# Fitting an antibody to methionine–tRNA ligase

Let us begin with an isoleucine, a greasy side chain among the charged residues of a strand-and-loop surface. It belongs to our target, methionine–tRNA ligase, and our binder was an antibody Fv. Every structure and binding effect here was predicted by computation, and none was measured.

The target: MMDNITFEDFQKMDLRVAEIISCEDVEGADKLYKLTIDVGEVRTIVAGIKQFYKKEALVGKKIVVVANLEPRKIRGIMSHGMLLAASNDSHTSVVLLTLDKDIASGSRIS

The starting antibody: VH: EVQLQQSGPELVKPGASVKMSCKASGYSFTYLLMHWVKQKPGQGLEWIGYIDPYNGNTKYNEKFKGKATLTSDKSSSTAYMELSSLTSEDSAVYYCARGLSMDYWGQGTLVTVSA VL: DIVMTQSPATLSVTPGDRVSLSCRASQSIEVFVHWYRQKSHESPRLLIKYLPIRNSGIPSRFSGSGSGSDFTLSINSVEPEDVGVYYCQNSKSLPNTFGSGTKLEIK

Here is the predicted structure of the unmutated complex.
């Protein structure tokens, strides 16, 4: 078990509902998708979920994103945020977090 | 549940101004853009512009620059549009609609400009 | 400005018919197209967003397809409640222009 954090530390994360608008392969990367998302604004994120999800299952899916993660350049693509997923220890199962009921893209998660 | 409640119909004279409102409830007002759309009787939809209620930033269709002014009030969760120097061409129903995909629309405000 | 051209202007159908409504953008807007239905004396209602994504609560008989600049809204079995005017919209770039609409009528 990791150490406790304060509520104030938790509040530093800008967690948002996002909707996947489109999904593209990343050239030369067999584990990555380039996702265009609606998080109340349009953004690009890069995610290592290709081995676990077909594109058709992703478009229109609502997911949980850390919206204020420092941008990272991944395989030449600027990634502006990070989706959240659950996985087992061996990484043979990766499952996206989603919303139980409908809510607007860009909604804050707390 | 989400609601966008617009102010009632307006009958105004040429040359006057009118300010209409769009009160949001059922979601966090500052999280989504607010668009405004014009529809003349029996005609199609024309995008006027949007306001970002978080910071007050606006974007306008060039056709409506100088005609429409968009504002908002965070404390009342209300967006406003003012139309100035009214002519008969401004007679229309005006809608507010939220978000990038305009997934929810107000009921519209009828503006009639009559001498 | 991006011009959105819709056809036909009017479409008269019988309940149960399969119909397709066309929308063409004057330049590529990628997936950034939305579709709305406006029933008589009502505000528009979002049906389809970002090309193929059905908005919440929209019946599965509605679907969106196309690519780049040519888009189609399909209704696989028209119901009487589907009467109204259908608009496509560009959301790729400002101004977010609408098409002129297709009026769907029941014979």
């Amino acid at each position: 078990m990791m150490d406790n954090i304060t509520f104030e530390d938790f509040q530093k994360m800008d967690l948002r509902v996002a909707e996947i608008i489109s999904c593209e392969d990343v050239e030369g990367a067999d584990k990555l998708y380039k996702l265009t998302i609606d998080v109340g604004e349009v953004r690009t994120i890069v995610a290592g979920i290709k081995q676990f999800y077909k594109k058709e299952a992703l478009v229109g899916k609502k997911i949980v994103v850390v919206a204020n993660l420092e941008p990272r350049k991944i395989r030449g693509i600027m990634s502006h945020g990070m989706l959240l997923a659950a996985s087992n220890d061996s990484h043979t199962s990766v499952v996206l977090l989603t919303l139980d009921k409908d809510i607007a893209s860009g909604s804050r998660i707390s | 549940e989400v609601q966008l409640q617009q102010s009632g119909p307006e009958l105004v004279k040429p040359g006057a101004s009118v300010k209409m409102s769009c009160k949001a409830s059922g979601y966090s007002f500052t999280y989504l853009l607010m668009h405004w759309v014009k529809q003349k009787p029996g005609q199609g939809l024309e995008w006027i512009g949007y306001i970002d209620p978080y910071n007050g930033n606006t974007k306008y269709n060039e056709k409506f620059k100088g005609k429409a002014t968009l504002t908002s009030d965070k404390s009342s969760s209300t967006a406003y549009m003012e139309l100035s120097s009214l002519t008969s061409e401004d007679s229309a129903v005006y809608y507010c609609a939220r978000g990038l995909s305009m997934d929810y629309w107000g009921q519209g405000t009828l503006v009639t400009v009559s001498a | 400005d991006i011009v959105m051209t819709q056809s036909p202007a009017t479409l008269s159908v019988t309940p149960g018919d399969r119909v397709s409504l066309s929308c063409r953008a004057s330049q590529s807007i990628e997936v950034f197209v939305h579709w709305y239905r406006q029933k008589s004396h009502e505000s528009p209602r979002l049906l389809i967003k970002y090309l193929p994504i059905r908005n919440s609560g929209i019946p599965s008989r509605f679907s969106g397809s196309g690519s780049g600049s040519d888009f189609t809204l399909s209704i696989n079995s028209v119901e009487p409640e589907d009467v109204g005017v259908y608009y496509c919209q560009n959301s790729k770039s400002l101004p977010n222009t609408f098409g002129s609409g297709t009026k769907l009528e029941i014979k």

H: and L: mark the antibody's heavy and light chains, each numbered sequentially, and residues without a prefix are the target's. The parent sequence means the best design so far.

At the start, L:Tyr50 lay against that isoleucine, Ile21, and hydrogen-bonded to Asp38. L:Phe32 covered Val42, L:Ile53 met Val59 and Gly60, L:Lys49 paired with Glu19, and L:Ser56 hydrogen-bonded to Asp102. The heavy chain made contact through H:Tyr31 and H:Leu100.

## 1. H:L100T

If H:L100T was made, the prediction went, the antibody would bind worse. In CDR-H3, H:Leu100 had rested against Gly40 and Glu41, whereas threonine only grazed them, along with Asp38 and Val42. The shorter side chain probably gave up useful packing, and the parent sequence stood.

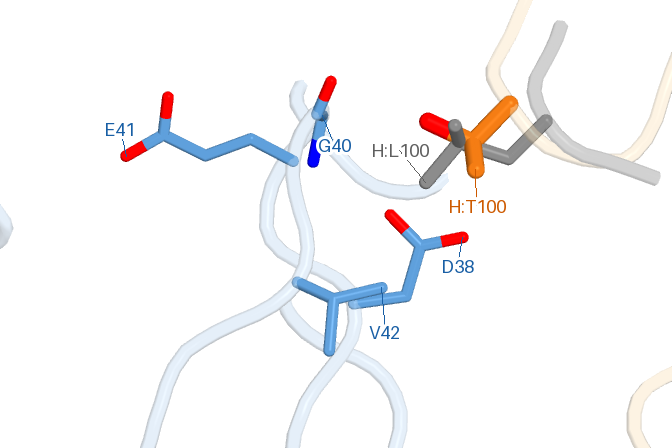
H:L100T, with the old side chain gray, the new one orange, and target Asp38, Gly40, Glu41 and Val42 blue. Dashes in these pictures mark polar contacts in a single prediction; only those that persist from model to model count as bonds in the text.

## 2. H:L33K

With H:L33K in place, the modelled target was engaged about as well as by the parent sequence. H:Leu33, in CDR-H1, had no lasting contact, and lysine merely brushed Gly40 and Glu41. Opposite charges came close without forming a salt bridge, and the change was not kept.

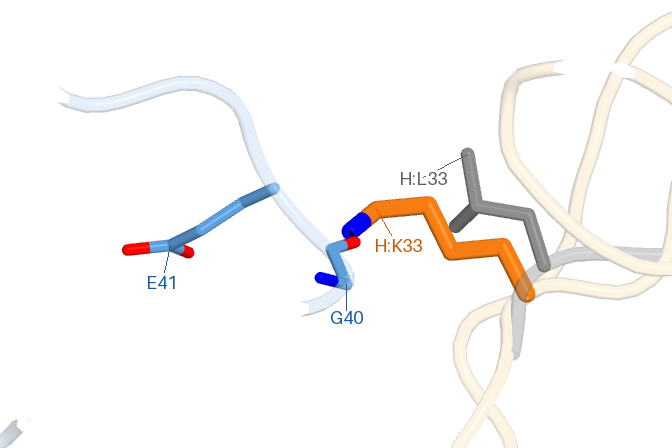
H:L33K beside target Gly40 and Glu41.

## 3. H:Y31D + H:L33K + H:L100T + L:P52Q

With H:Y31D + H:L33K + H:L100T + L:P52Q, the antibody was expected to bind more tightly. In CDR-H1, H:Tyr31 had leaned on Ser107 and Arg108. Aspartate kept the Ser107 contact, hydrogen-bonded to the Arg108 backbone and formed a salt bridge with Arg16. H:Thr100 now hydrogen-bonded to the Gly40 backbone, while H:Lys33 still only brushed the target and L:Gln52, like the proline before it, skimmed Val59.

The new charge pair is a tempting explanation, but it was never tested alone. All four changes entered the parent sequence.

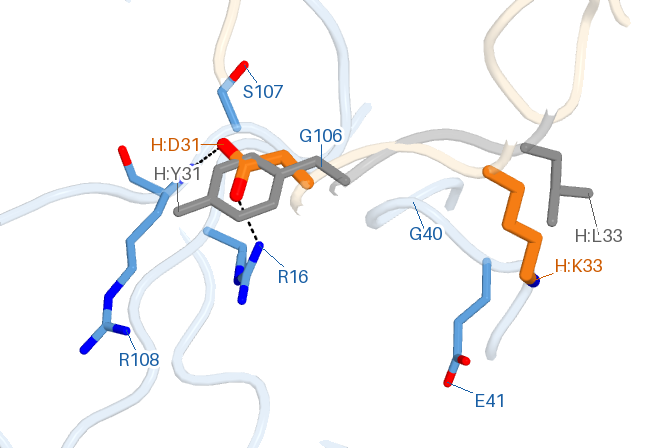
H:Y31D + H:L33K with target Arg16, Gly40, Glu41, Ser107 and Arg108.

## 4. H:D31E + L:Y50H

By the model's reckoning, H:D31E + L:Y50H was a far weaker binder than the parent sequence. Glutamate kept the charge and the contacts with Ser107 and Arg108, yet lost the Arg16 bridge. Histidine, in CDR-L2, still met Ile21 but let go of Asp38. Elsewhere, H:Thr100 lost its hydrogen bond and L:Val31 reached Ser22. Both changes look conservative, but polar partners may demand an exact reach.

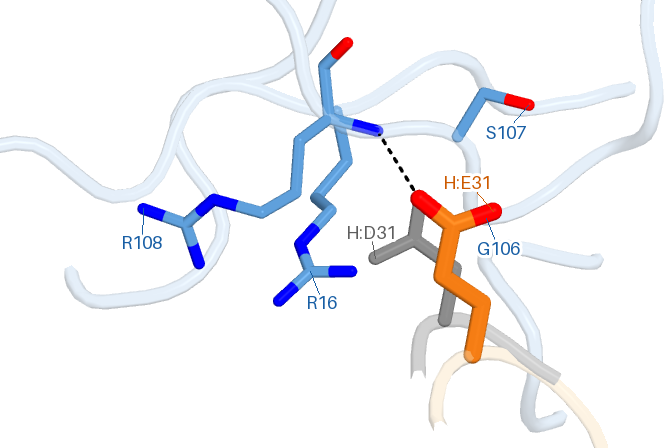
H:D31E with target Arg16, Gly106, Ser107 and Arg108.

## 5. H:Y54R

If H:Y54R was made, the antibody was predicted to bind better. H:Tyr54, in CDR-H2, had no regular partner, whereas the long, positive arginine formed a salt bridge with Glu41. H:Asp31 also settled against Gly106, although both it and H:Thr100 lost their hydrogen bonds to the target's backbone. Attraction to this acidic patch plausibly helped in this setting, and the change was carried forward.

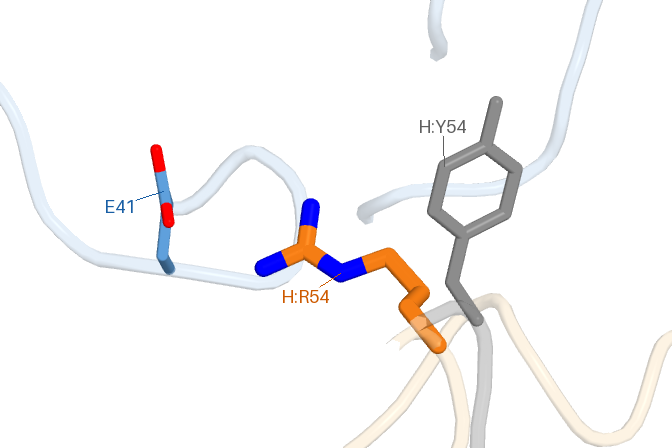
H:Y54R beside target Glu41.

## 6. L:K49G + L:S56G

With L:K49G + L:S56G in place, predicted engagement was far worse than for the parent sequence. The framework residue L:Lys49 had bridged to Glu19, and L:Ser56, in CDR-L2, had hydrogen-bonded to Asp102. The variant could not be placed reliably, so we have no new contacts to read. Glycine offers neither acid a side chain, and it may also have loosened the loop.

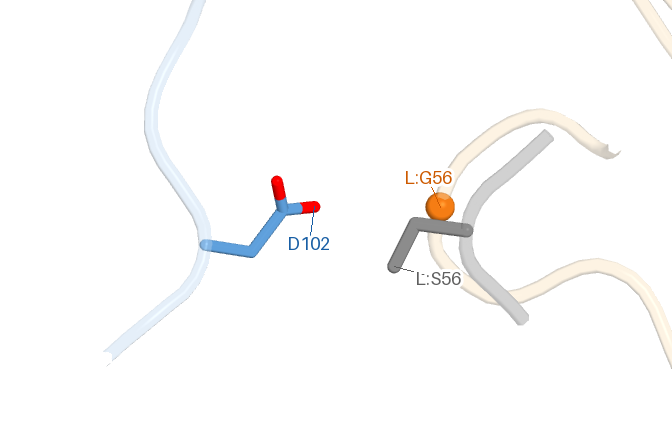
L:S56G beside target Asp102.

## 7. H:D31Y + H:L32Y + L:Y50N + L:S56N

With H:D31Y + H:L32Y + L:Y50N + L:S56N, the antibody was expected to bind much less tightly. H:Leu32 had been marginal, but the other residues had partnered Arg16, Asp38 and Asp102. No trustworthy arrangement emerged, perhaps because so many polar anchors were disturbed together.

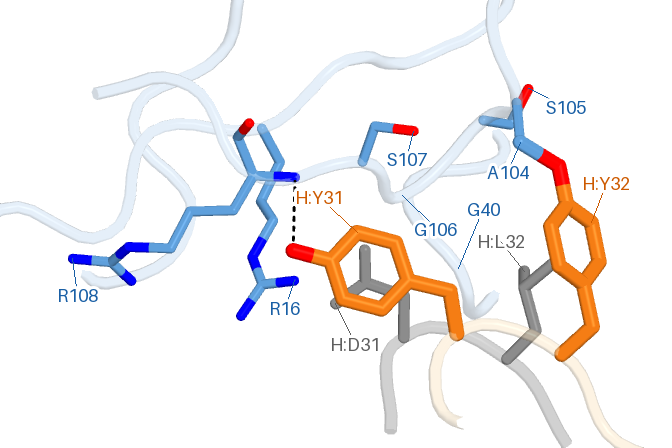
H:D31Y + H:L32Y with target Arg16, Gly40 and Ala104 through Arg108.

## 8. H:K33N + L:F32Y

The model rated H:K33N + L:F32Y a much weaker binder than the parent sequence. H:Lys33 had hardly met the target, while L:Phe32, in CDR-L1, had covered Ile21 and Val42. An added hydroxyl might sit poorly against those nonpolar side chains, but with two changes and no dependable complex, that remains a guess.

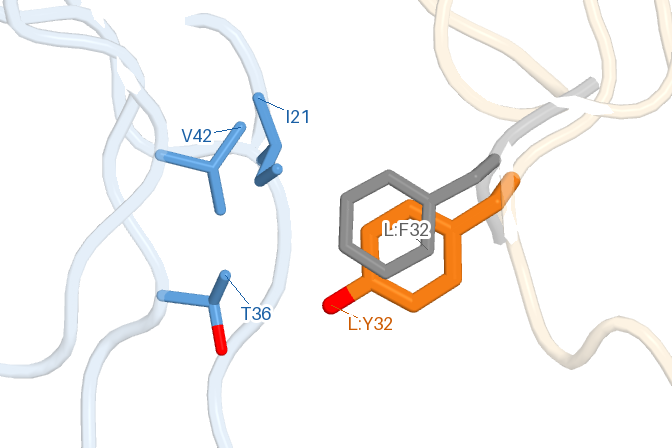
L:F32Y with target Ile21, Thr36 and Val42.

## 9. H:D31Y + L:V31K + L:F32D + L:I53S

If H:D31Y + L:V31K + L:F32D + L:I53S was introduced, computed binding became far worse. L:Phe32 and L:Ile53 had together covered Ile21, Val42, Val59 and Gly60, with L:Val31 at the fringe. The variant's position was uncertain. Presumably, charged and polar replacements suited this greasy patch badly, while Arg16 was also deprived of its acid.

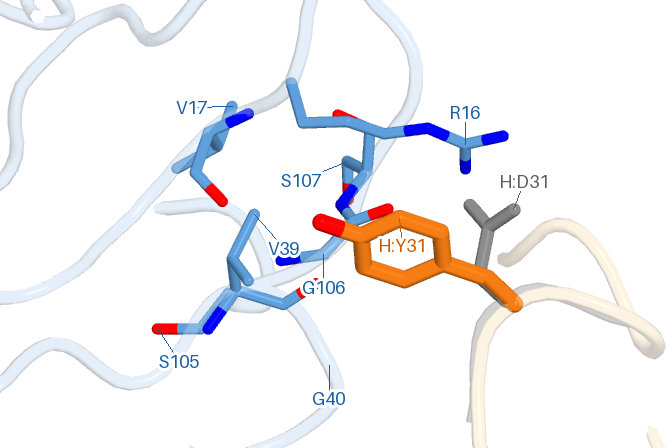
H:D31Y, with the variant laid onto the parent's pose, near target Arg16, Gly40 and Ser105 through Ser107.

## 10. H:L32F + L:F32N + L:Y50N + L:I53L

With H:L32F + L:F32N + L:Y50N + L:I53L in place, the modelled target was engaged worse than by the parent sequence. H:Phe32 gained packing against Ala104 and Gly106, and L:Asn50 preserved tyrosine's contacts, including the Asp38 hydrogen bond. But L:Asn32 kept only Val42, and L:Leu53 traded Val59 and Gly60 for Glu19. Among other shifts, H:Arg54 left Glu41 and approached the like-charged Arg16. Thinner nonpolar cover and repulsion may have outweighed the gains.

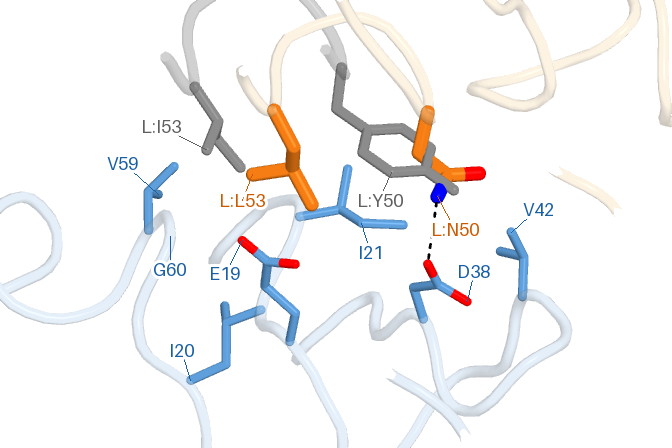
L:I53L + L:Y50N with target Glu19, Ile21, Asp38, Val42, Val59 and Gly60.

## 11. L:F32R + L:Y50T

With L:F32R + L:Y50T, much looser binding was expected. Both aromatic rings over Ile21 were gone, one replaced by a charge and the other by a short side chain that might not reach Asp38. That reading is inference, since the model found no convincing fit.

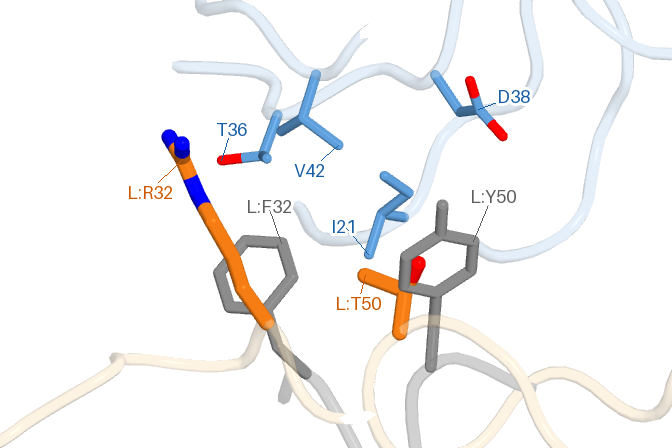
L:F32R + L:Y50T with target Ile21, Thr36, Asp38 and Val42.

## 12. H:L32I + H:R54S + H:R98K + L:Y50I

By the model's reckoning, H:L32I + H:R54S + H:R98K + L:Y50I bound far more weakly than the parent sequence. H:Leu32 and H:Arg98 had made only glancing contacts around Ala104, while H:Arg54 had held Glu41. Isoleucine's side chain could not replace the hydrogen bond from L:Tyr50 to Asp38, a possible cause, though the complex was too uncertain to tell.

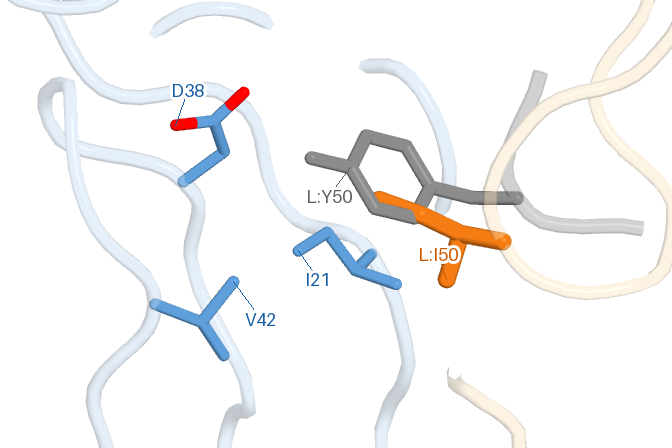
L:Y50I with target Ile21, Asp38 and Val42.

## 13. H:R54S + L:F32M

If H:R54S + L:F32M was made, the antibody was predicted to bind about equally well. Serine lost the Glu41 bridge, and methionine kept Val42 but not Ile21. Meanwhile, H:Asp31 regained its Arg108 backbone bond and L:Tyr50 reached Val42, which may have compensated. The bridge seemed dispensable here, and the parent sequence stayed.

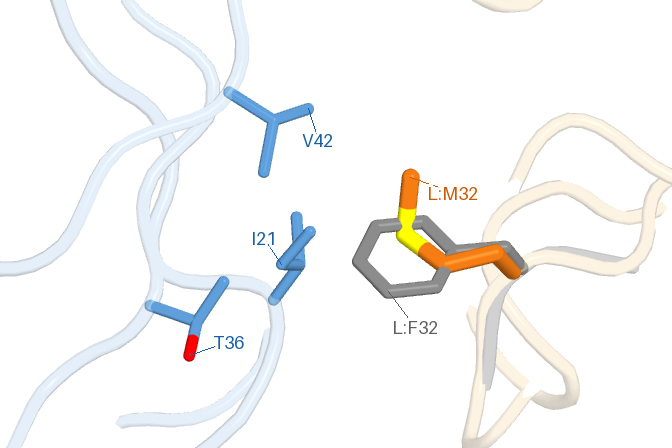
L:F32M with target Ile21, Thr36 and Val42.

## 14. L:L51M + L:S91V

With L:L51M + L:S91V in place, predicted engagement was better than for the parent sequence. Neither position, in CDR-L2 and CDR-L3 respectively, held a lasting target contact before or after. Elsewhere, L:Ser56 nestled against Asp102, H:Asp31 exchanged its Gly106 contact for the Arg108 backbone bond, and H:Arg54 lost its bridge. These contacts do not clearly explain the gain. Both changes were kept.

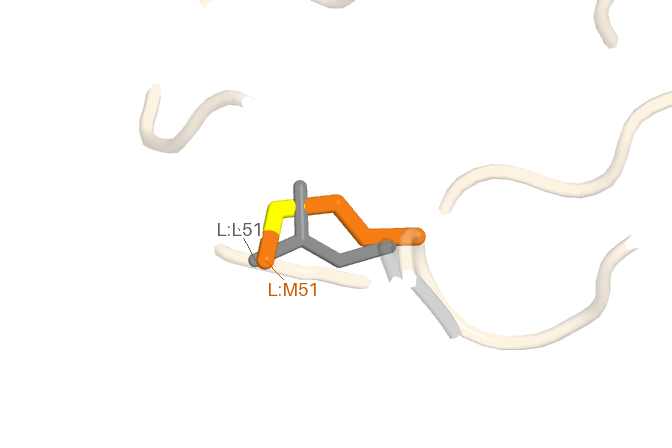
L:L51M, with no target residue close enough to draw.

## 15. H:D31I + H:L32I

With H:D31I + H:L32I, the antibody was expected to bind less tightly. H:Ile31 still touched Ser107 but lost both the Arg16 bridge and the Arg108 hydrogen bond. H:Ile32 remained peripheral, and L:Ser56 lost its packing against Asp102. Removing the carboxylate was the likeliest cost.

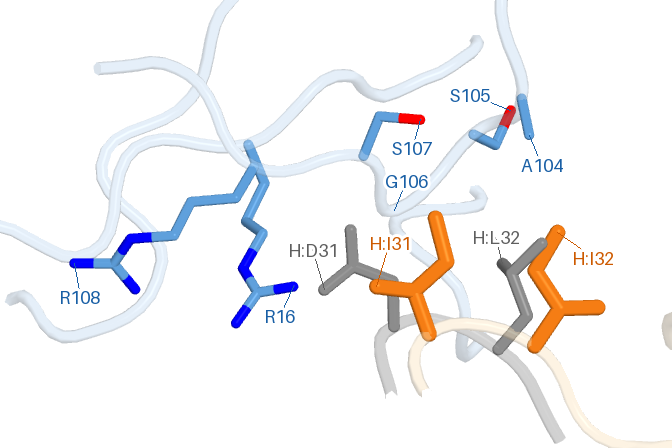
H:D31I + H:L32I with target Arg16 and Ala104 through Arg108.

## What this target wants

The best design was variant 14, carrying H:Y31D + H:L33K + H:Y54R + H:L100T + L:L51M + L:P52Q + L:S91V. It was predicted to bind far better than the start, with moderate confidence in its interface.

Its sequence: VH: EVQLQQSGPELVKPGASVKMSCKASGYSFTDLKMHWVKQKPGQGLEWIGYIDPRNGNTKYNEKFKGKATLTSDKSSSTAYMELSSLTSEDSAVYYCARGTSMDYWGQGTLVTVSA VL: DIVMTQSPATLSVTPGDRVSLSCRASQSIEVFVHWYRQKSHESPRLLIKYMQIRNSGIPSRFSGSGSGSDFTLSINSVEPEDVGVYYCQNVKSLPNTFGSGTKLEIK

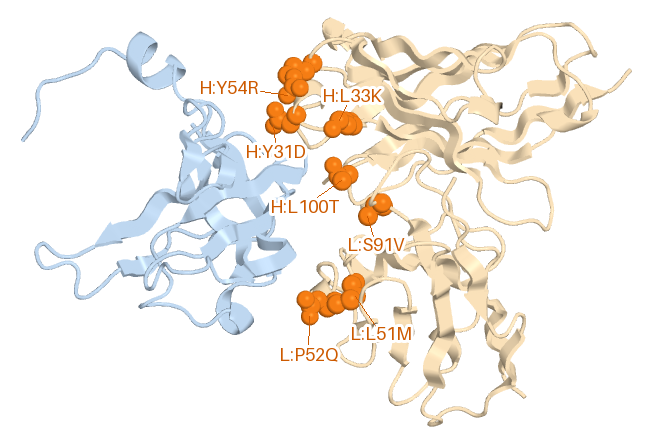
The final complex, with the target pale blue, the antibody pale orange and side chains that differ from the start as orange spheres.

So what did the predictions favor? On the light chain, they favored tyrosine at L:50 for Ile21 and Asp38, phenylalanine or perhaps methionine at L:32 for Val42, and isoleucine at L:53 for Val59 and Gly60. Around that core, L:Lys49 and L:Ser56 answered Glu19 and Asp102. On the heavy chain, they favored a short acid at H:31 facing Arg16, and arginine over tyrosine at H:54, although its salt bridge did not persist. L:Met51 and L:Val91 helped as a pair, apparently indirectly.

The predictions disfavored variants that replaced L:Tyr50 or H:Asp31, put polar groups at L:32, or cut L:Lys49 and L:Ser56 back to glycine. Those changes always came in combination, so no single one can take the blame.